User: A phenylalanine sits on an exposed strand of my target, a bacterial DHHA1 domain-containing protein. How does an 85-residue minibinder meet it?

Target: MDGKALGGIIEQLRLTDGVEVAIFLYETGIHEYKVSLRSKSYIDVSRIAMHFGGGGHVRAAGCTMHGTVHDIINNIGAQLELQMGKKIYD

Starting binder: MTEEEYVKTLSPALRRKYKKLKKRIEKSGGKGVVFNIGGDPSDPDYDPNAPPAYVLVWGNLKSEKTFFNILKILIKLVEYLLENQ

Modelled complex:
């Protein structure tokens, strides 16, 4: 029910022209979110997930993060900017 | 299918959600957008039947076709979450 169908829909976001990163967050408990990450070509989401205690593959990874959704999004954004900054300036 | 034709296929509730998601794109800088696809009490359009869920999309988001394709997929996610609550 949850994992396969949800993963397929998130994968469609990654495959969309113009999209490099697609990330899905859903609440699993008080101040707790499961994070599913996908990338297309040059962002390594496994490095992001490992930074937050999870893992996976370069194009598909996951982790569990704690905090408000605002803090979690900002923390993920900071890791993305570390990788994207080099790409944007190239 | 045009965006107008697609939106007409949606229920009134999904049409309202589609408009809100599209408005979020219009407020963004075009590189990264955070969508609220679930329930959030701080959201003016709070839906208590939708669990808290968010999607972050980042990339070279320049075309209306790309935005339309993203929005269609987000509606699938909203439908999935509502059916599996």
């Amino acid at each position: 029910m949850d994992g396969k169908a949800l993963g397929g829909i998130i994968e469609q976001l990654r495959l969309t022209d113009g999209v490099e990163v697609a990330i899905f967050l859903y609440e699993t408990g008080i101040h707790e979110y499961k994070v599913s990450l996908r990338s297309k070509s040059y962002i390594d989401v496994s490095r992001i997930a490992m930074h937050f205690g999870g893992g996976g593959h370069v194009r598909a990874a996951g982790c569990t993060m704690h905090g408000t959704v605002h803090d979690i999004i900002n923390n993920i954004g900071a890791q993305l900017e570390l990788q994207m900054g080099k790409k944007i300036y190239d | 299918m045009t965006e107008e034709e697609y939106v007409k296929t949606l229920s009134p509730a999904l049409r309202r959600k589609y408009k809100k998601l599209k408005k979020r794109i219009e407020k963004s800088g075009g590189k990264g957008v955070v969508f609220n696809i679930g329930g959030d009490p701080s959201d003016p359009d709070y839906d208590p039947n939708a669990p808290p869920a968010y999607v972050l999309v980042w990339g070279n988001l320049k075309s209306e076709k790309t935005f339309f394709n993203i929005l269609k997929i987000l509606i699938k996610l909203v439908e999935y979450l509502l059916e599996n609550q």

Model: The binder's Ile37, Ala53 and Leu81 gather around that residue, the target's Phe24. The binder's second strand pairs with the target's strand through backbone hydrogen bonds, while its third helix lies against the target's Ile9, Gln12 and Leu13. All structures and effects here come from models, and none has been checked by experiment.

User: With the starting binder as the working design, what do Lys31 to Leu, Tyr54 to Phe and Leu81 to Pro do?

Model: The mutant is predicted to be very damaging. Phe54 keeps its strand pairing but loses packing on the target's Leu25 and Tyr33. Pro81 leaves the target's Phe24, and the neighbouring binder Tyr80 loses contacts too. Proline may disrupt the helix, though no mutation is isolated here.

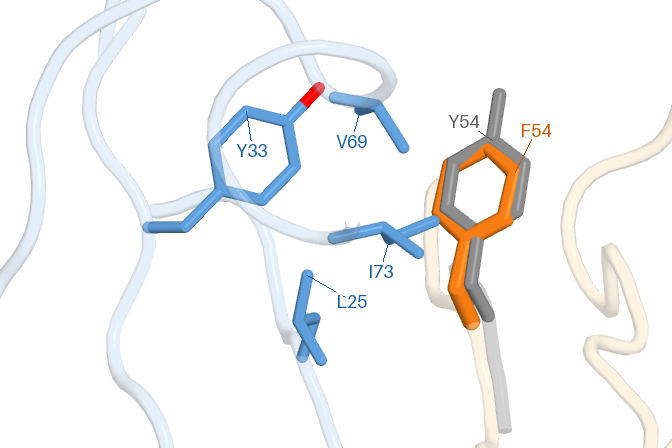
Tyr54 to Phe near the target's Leu25, Tyr33 and Val69, with old side chains gray, new ones orange and target residues blue. The close-ups each come from a single predicted structure, whose polar contacts are dashed; only those that persist from model to model count as bonds in the text.

User: What about Ile37 to Val, Ala53 to Glu and Ile73 to Leu?

Model: Together they are predicted to be very harmful. The shorter Val37 no longer reaches the target's Phe24, and Leu73 keeps the target's Leu13 but loses Gln12. Glu53 puts a charge against Phe24 where a methyl group sat, a plausible but unseparated cost.

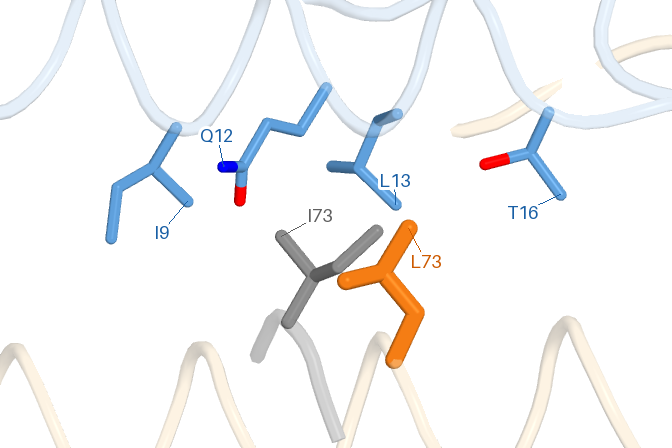
Ile73 to Leu beside the target's Ile9, Gln12, Leu13 and Thr16.

User: And Tyr54 to Ile alone, on the second strand?

Model: That is predicted to be tolerated, with no real gain, so the working design stays. Ile54 loses the target's Tyr33 but preserves the backbone bond to Leu25 and packing on Leu25 and Val69. A branched, strand-friendly side chain apparently substitutes for the ring.

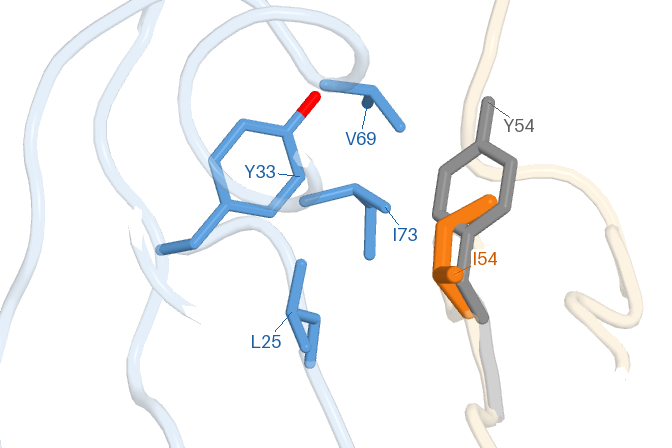
Tyr54 to Ile among the target's Leu25, Tyr33, Val69 and Ile73.

User: Suppose Pro52 goes to Lys, Tyr54 to Leu and Thr66 to Phe.

Model: This combination is predicted to be harmful. Lys52 retains proline's contacts with the target's Glu27, and Leu54 packs much as isoleucine does. Phe66, in the third helix, rests on the target's Asp17 but lacks threonine's hydroxyl to bond with its backbone. These modest changes do not single out a cause.

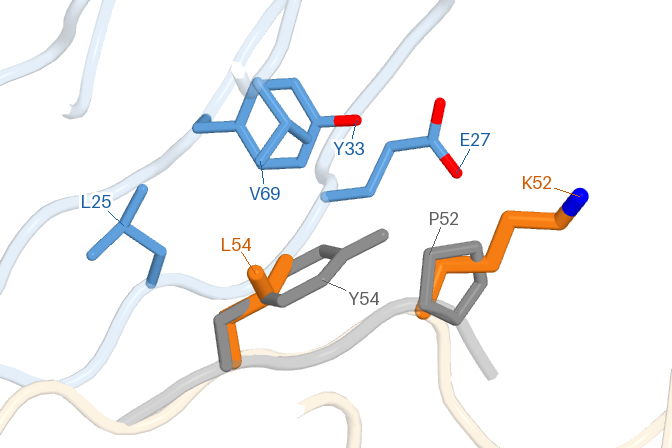
Tyr54 to Leu and Pro52 to Lys with the target's Leu25, Glu27, Tyr33 and Val69.

User: How does Ile37 to Lys fare, on the first strand?

Model: It is predicted to be severely damaging. Ile37 packs on the target's Phe24, whereas Lys37 finds no stable partner, and the binder's Ala53 also loses the target's Tyr26. A charge probably sits poorly in this nonpolar cluster.

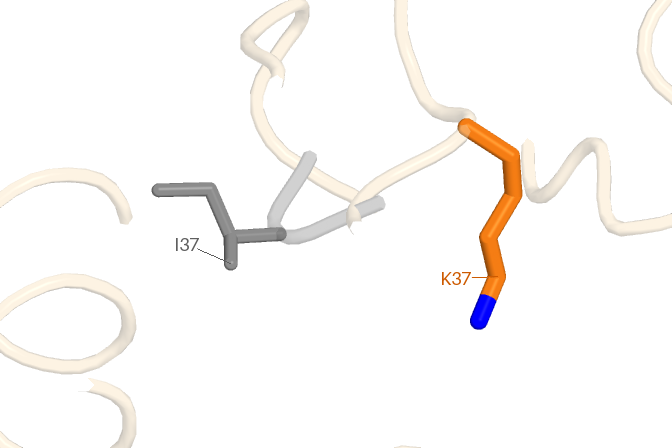
Ile37 to Lys, with the old binder laid onto the new pose and no target residue near enough to draw.

User: What happens with Tyr54 to Glu, Trp58 to Leu and Gly59 to Arg?

Model: The mutant is predicted to be highly damaging. Its placement on the target is too uncertain to describe new contacts. All these mutations fall on the pairing strand, where Tyr54 covers the target's Leu25 and Val69, and Trp58 meets Glu20 and Met84. Adding charges while removing aromatic rings may undermine that strand.

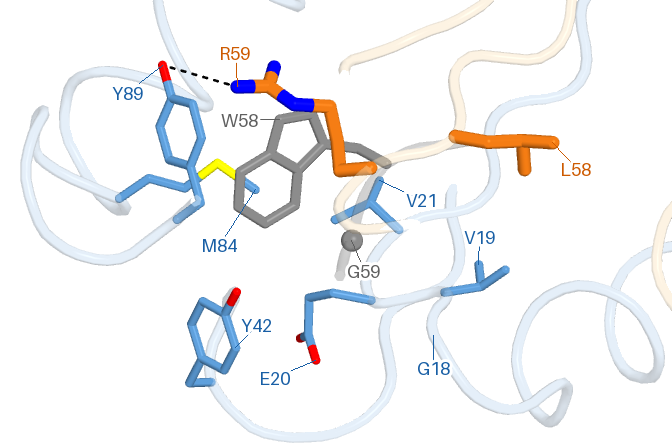
Trp58 to Leu and Gly59 to Arg near the target's Gly18 to Val21, Tyr42, Met84 and Tyr89.

User: What does Ile73 to Leu do by itself?

Model: Alone it is predicted to be harmless, though no improvement. Leu73 packs on the target's Gln12 and Leu13 as isoleucine does, while the binder's Lys76 loses its hydrogen bond to Gln12. This suggests that the earlier loss owes more to Val37, Glu53 or the combination.

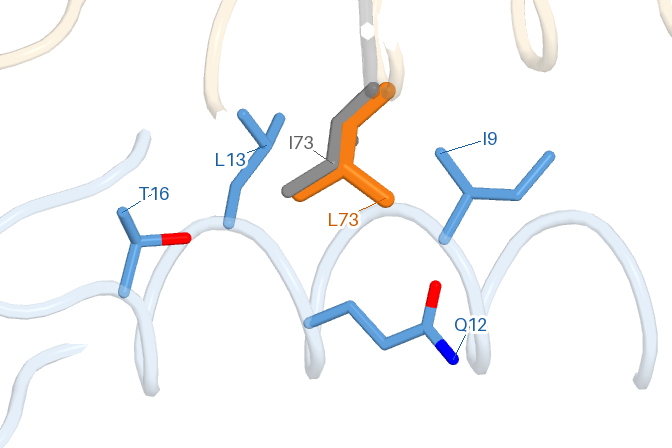
Ile73 to Leu against the target's Ile9, Gln12, Leu13 and Thr16.

User: And Ile37 to Met?

Model: Methionine is predicted to be tolerated, leaving the working design as it is. Like lysine, it loses steady contact with the target's Phe24, so that loss alone cannot explain lysine's penalty. Staying nonpolar seems to matter more, perhaps for the binder's own packing.

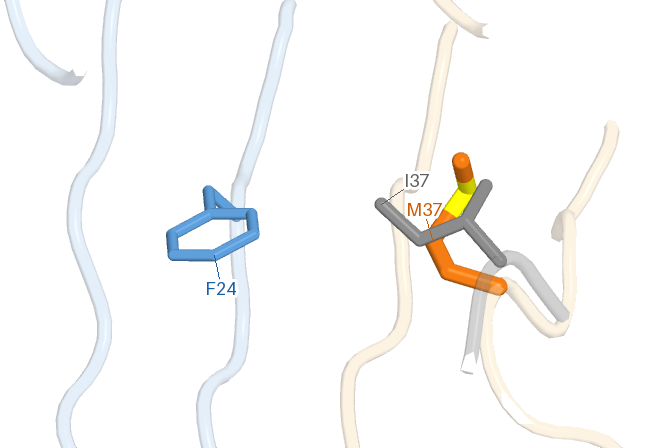
Ile37 to Met beside the target's Phe24.

User: What about Val57 to Trp, on the pairing strand?

Model: That mutation is predicted to be very harmful. Trp57 keeps valine's contact with the target's Val19 and adds Leu13. However, the binder's Leu74 loses Leu13, its Leu61 loses Val19, and its Thr66 loses the bond to the target's Asp17. The large ring seems to crowd out its neighbours.

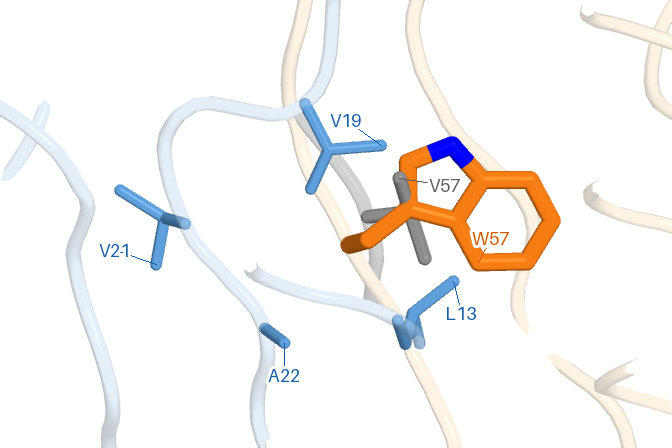
Val57 to Trp among the target's Leu13, Val19, Val21 and Ala22.

User: How about Leu61 to Val, Thr66 to Leu and Asn84 to Phe?

Model: The set is predicted to be harmless, but is not carried forward. In the binder's loop, Val61 contacts the target's Gly18 instead of Val19. Leu66 trades the hydrogen bond to the target's Asp17 for packing, and Phe84, at the helix end, gains the target's Met1. Threonine's bond looks dispensable, at least in this company.

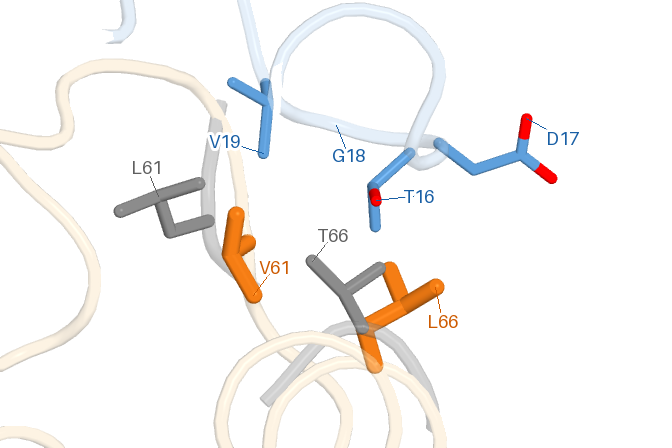
Leu61 to Val and Thr66 to Leu along the target's Thr16, Asp17, Gly18 and Val19.

User: What does Trp58 to Met do?

Model: It is predicted to be advantageous, and this mutant becomes the working design. Met58 keeps the backbone bonds to the target's Glu20 and Val21 and the packing on Glu20 and Met84. It also packs on the target's Val21, Ile43, Leu80 and Ile88. A slender, flexible chain probably enters this hydrophobic pocket better than a rigid ring.

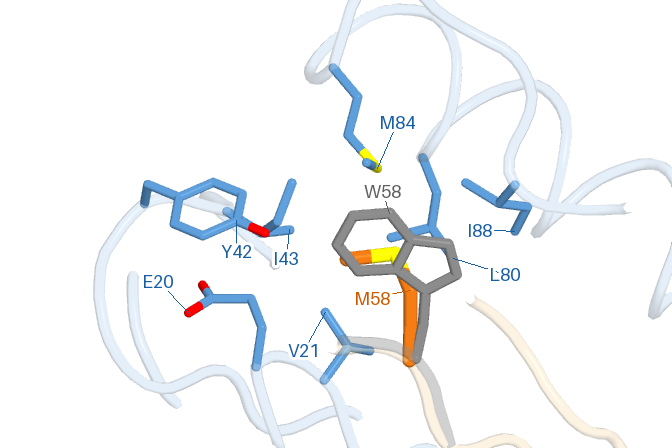
Trp58 to Met with the target's Glu20, Val21, Ile43, Leu80, Met84 and Ile88.

User: From there, what of Leu56 to Thr, Asn60 to His and Leu61 to Glu?

Model: They are predicted to be strongly damaging as a group. Thr56 still pairs with and packs on the target's Ile23, but offers less nonpolar surface. The backbone bond to the target's Gly18 passes from position 60 to Glu61, and the binder's Met58 loses the target's Met84. Either the added polarity or the shifted loop could be responsible.

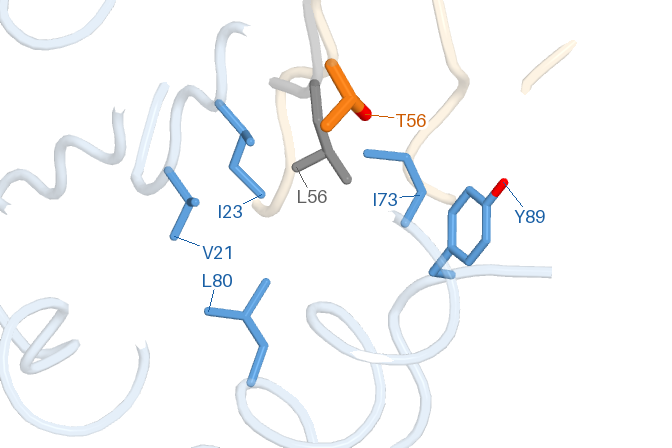
Leu56 to Thr near the target's Val21, Ile23, Ile73, Leu80 and Tyr89.

User: And Val55 to Ala, on the same strand?

Model: This is predicted to be tolerated, without displacing the working design. Val55 only grazes the target's Leu13, Ile23 and Phe24, and alanine just brushes Ile23, so there seems to be little packing to lose.

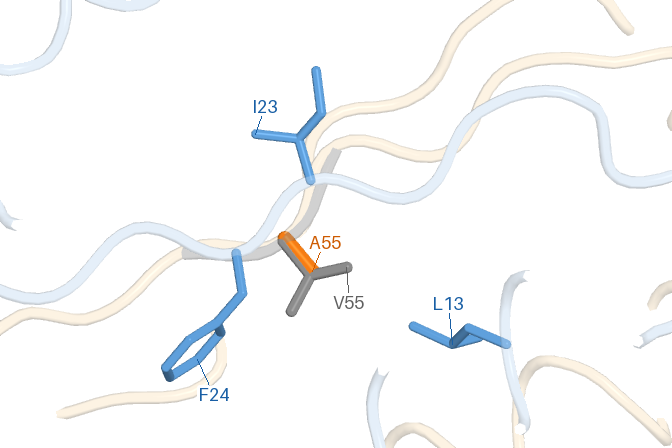
Val55 to Ala near the target's Leu13, Ile23 and Phe24.

User: What about Tyr80 to Trp, late in the third helix?

Model: The swap is predicted to be harmless, with no clear benefit, and is not kept. Trp80 preserves the hydrogen bond to the backbone of the target's Asp2 and packing on Leu6, while exchanging Ala5 and Ile9 for Met1 and Phe24. This patch appears to accept either ring.

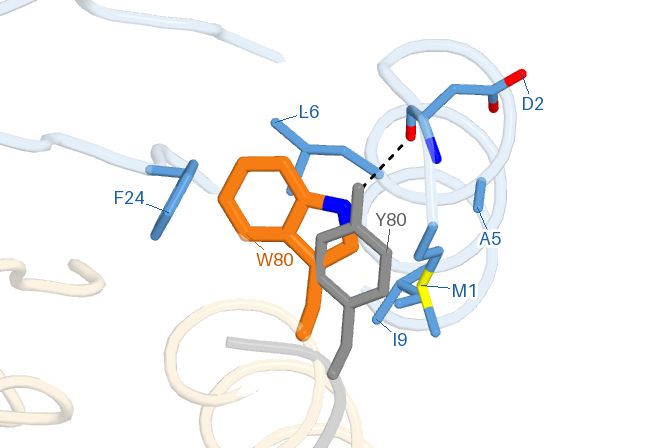
Tyr80 to Trp with the target's Met1, Asp2, Ala5, Leu6, Ile9 and Phe24.

User: How do Gly32 to Ser, Pro51 to Met and Lys76 to Arg fare?

Model: They are predicted to be helpful, and all join the working design. On the first strand, Gly32 bonds only through its backbone to the target's Ile88; Ser32 also hydrogen-bonds there and packs on Ile88 and Tyr89. The adjacent binder Lys31 gains packing on Ile88 and a salt bridge to the target's Asp90. Arg76 keeps the bond to the target's Gln12 and adds Ile9, while Met51, in a loop, only skims the target's Glu27. A firmer hold on the target's tail may contribute, but the credit cannot be divided.

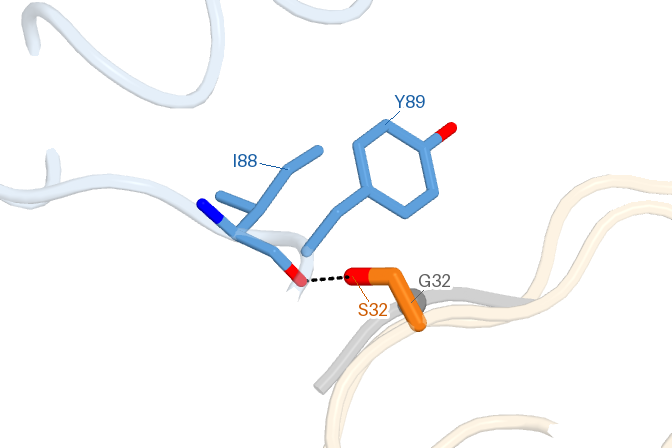
Gly32 to Ser beside the target's Ile88 and Tyr89.

User: What does Ala53 to Glu do alone on this working design?

Model: It is predicted to be very damaging. Ala53 packs on the target's Phe24 and Tyr26. Glu53 bonds to the backbone of the target's Leu25 but loses that packing and brings its negative charge near Glu27. The binder's Lys31 also loses its salt bridge. Repulsion and a poor fit against the rings are likely causes, consistent with the earlier mutant containing Glu53.

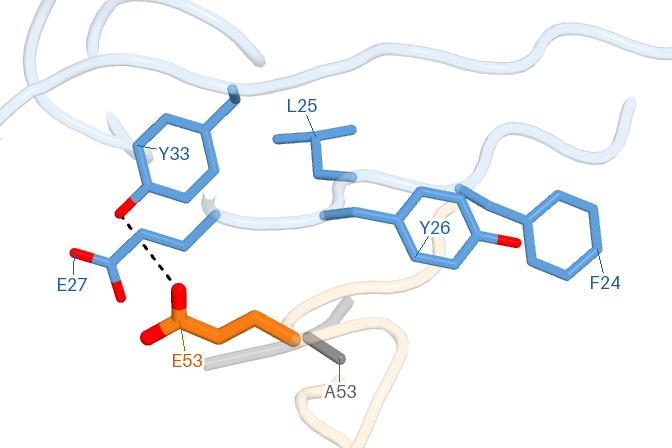
Ala53 to Glu near the target's Phe24, Leu25, Tyr26, Glu27 and Tyr33.

User: Which design is best overall, and what does this target want?

Model: The best carries Gly32 to Ser, Pro51 to Met, Trp58 to Met and Lys76 to Arg. It is predicted to be far better than the start, with a confidently modelled interface.

Final binder: MTEEEYVKTLSPALRRKYKKLKKRIEKSGGKSVVFNIGGDPSDPDYDPNAMPAYVLVMGNLKSEKTFFNILKILIRLVEYLLENQ

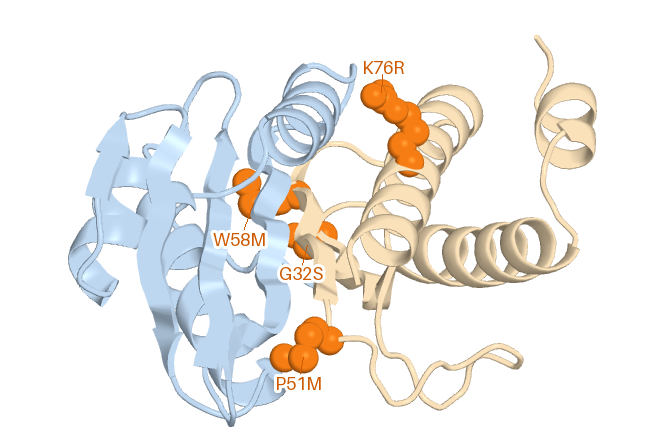
The final complex, with the target pale blue, the binder pale orange and side chains that differ from the start as orange spheres.

The predictions favor a binder strand paired along the target's Glu20 to Glu27, with mostly nonpolar side chains. That means alanine at binder position 53, tyrosine or isoleucine at 54, a compact valine at 57, and methionine at 58 to fill the pocket around the target's Ile43, Leu80 and Met84.

They also favor isoleucine or methionine at binder position 37 and a hydrophobic helix face, with isoleucine or leucine at 73 and an aromatic ring at 80. At the edges, the best design has Arg76 bonding to the target's Gln12, and Lys31 and Ser32 holding the target's tail.

The clearest things to avoid are lysine at binder position 37, glutamate at 53 and tryptophan at 57. Proline at 81 and polar replacements at 54 and 56 are also suspect, though they appear only alongside other mutations.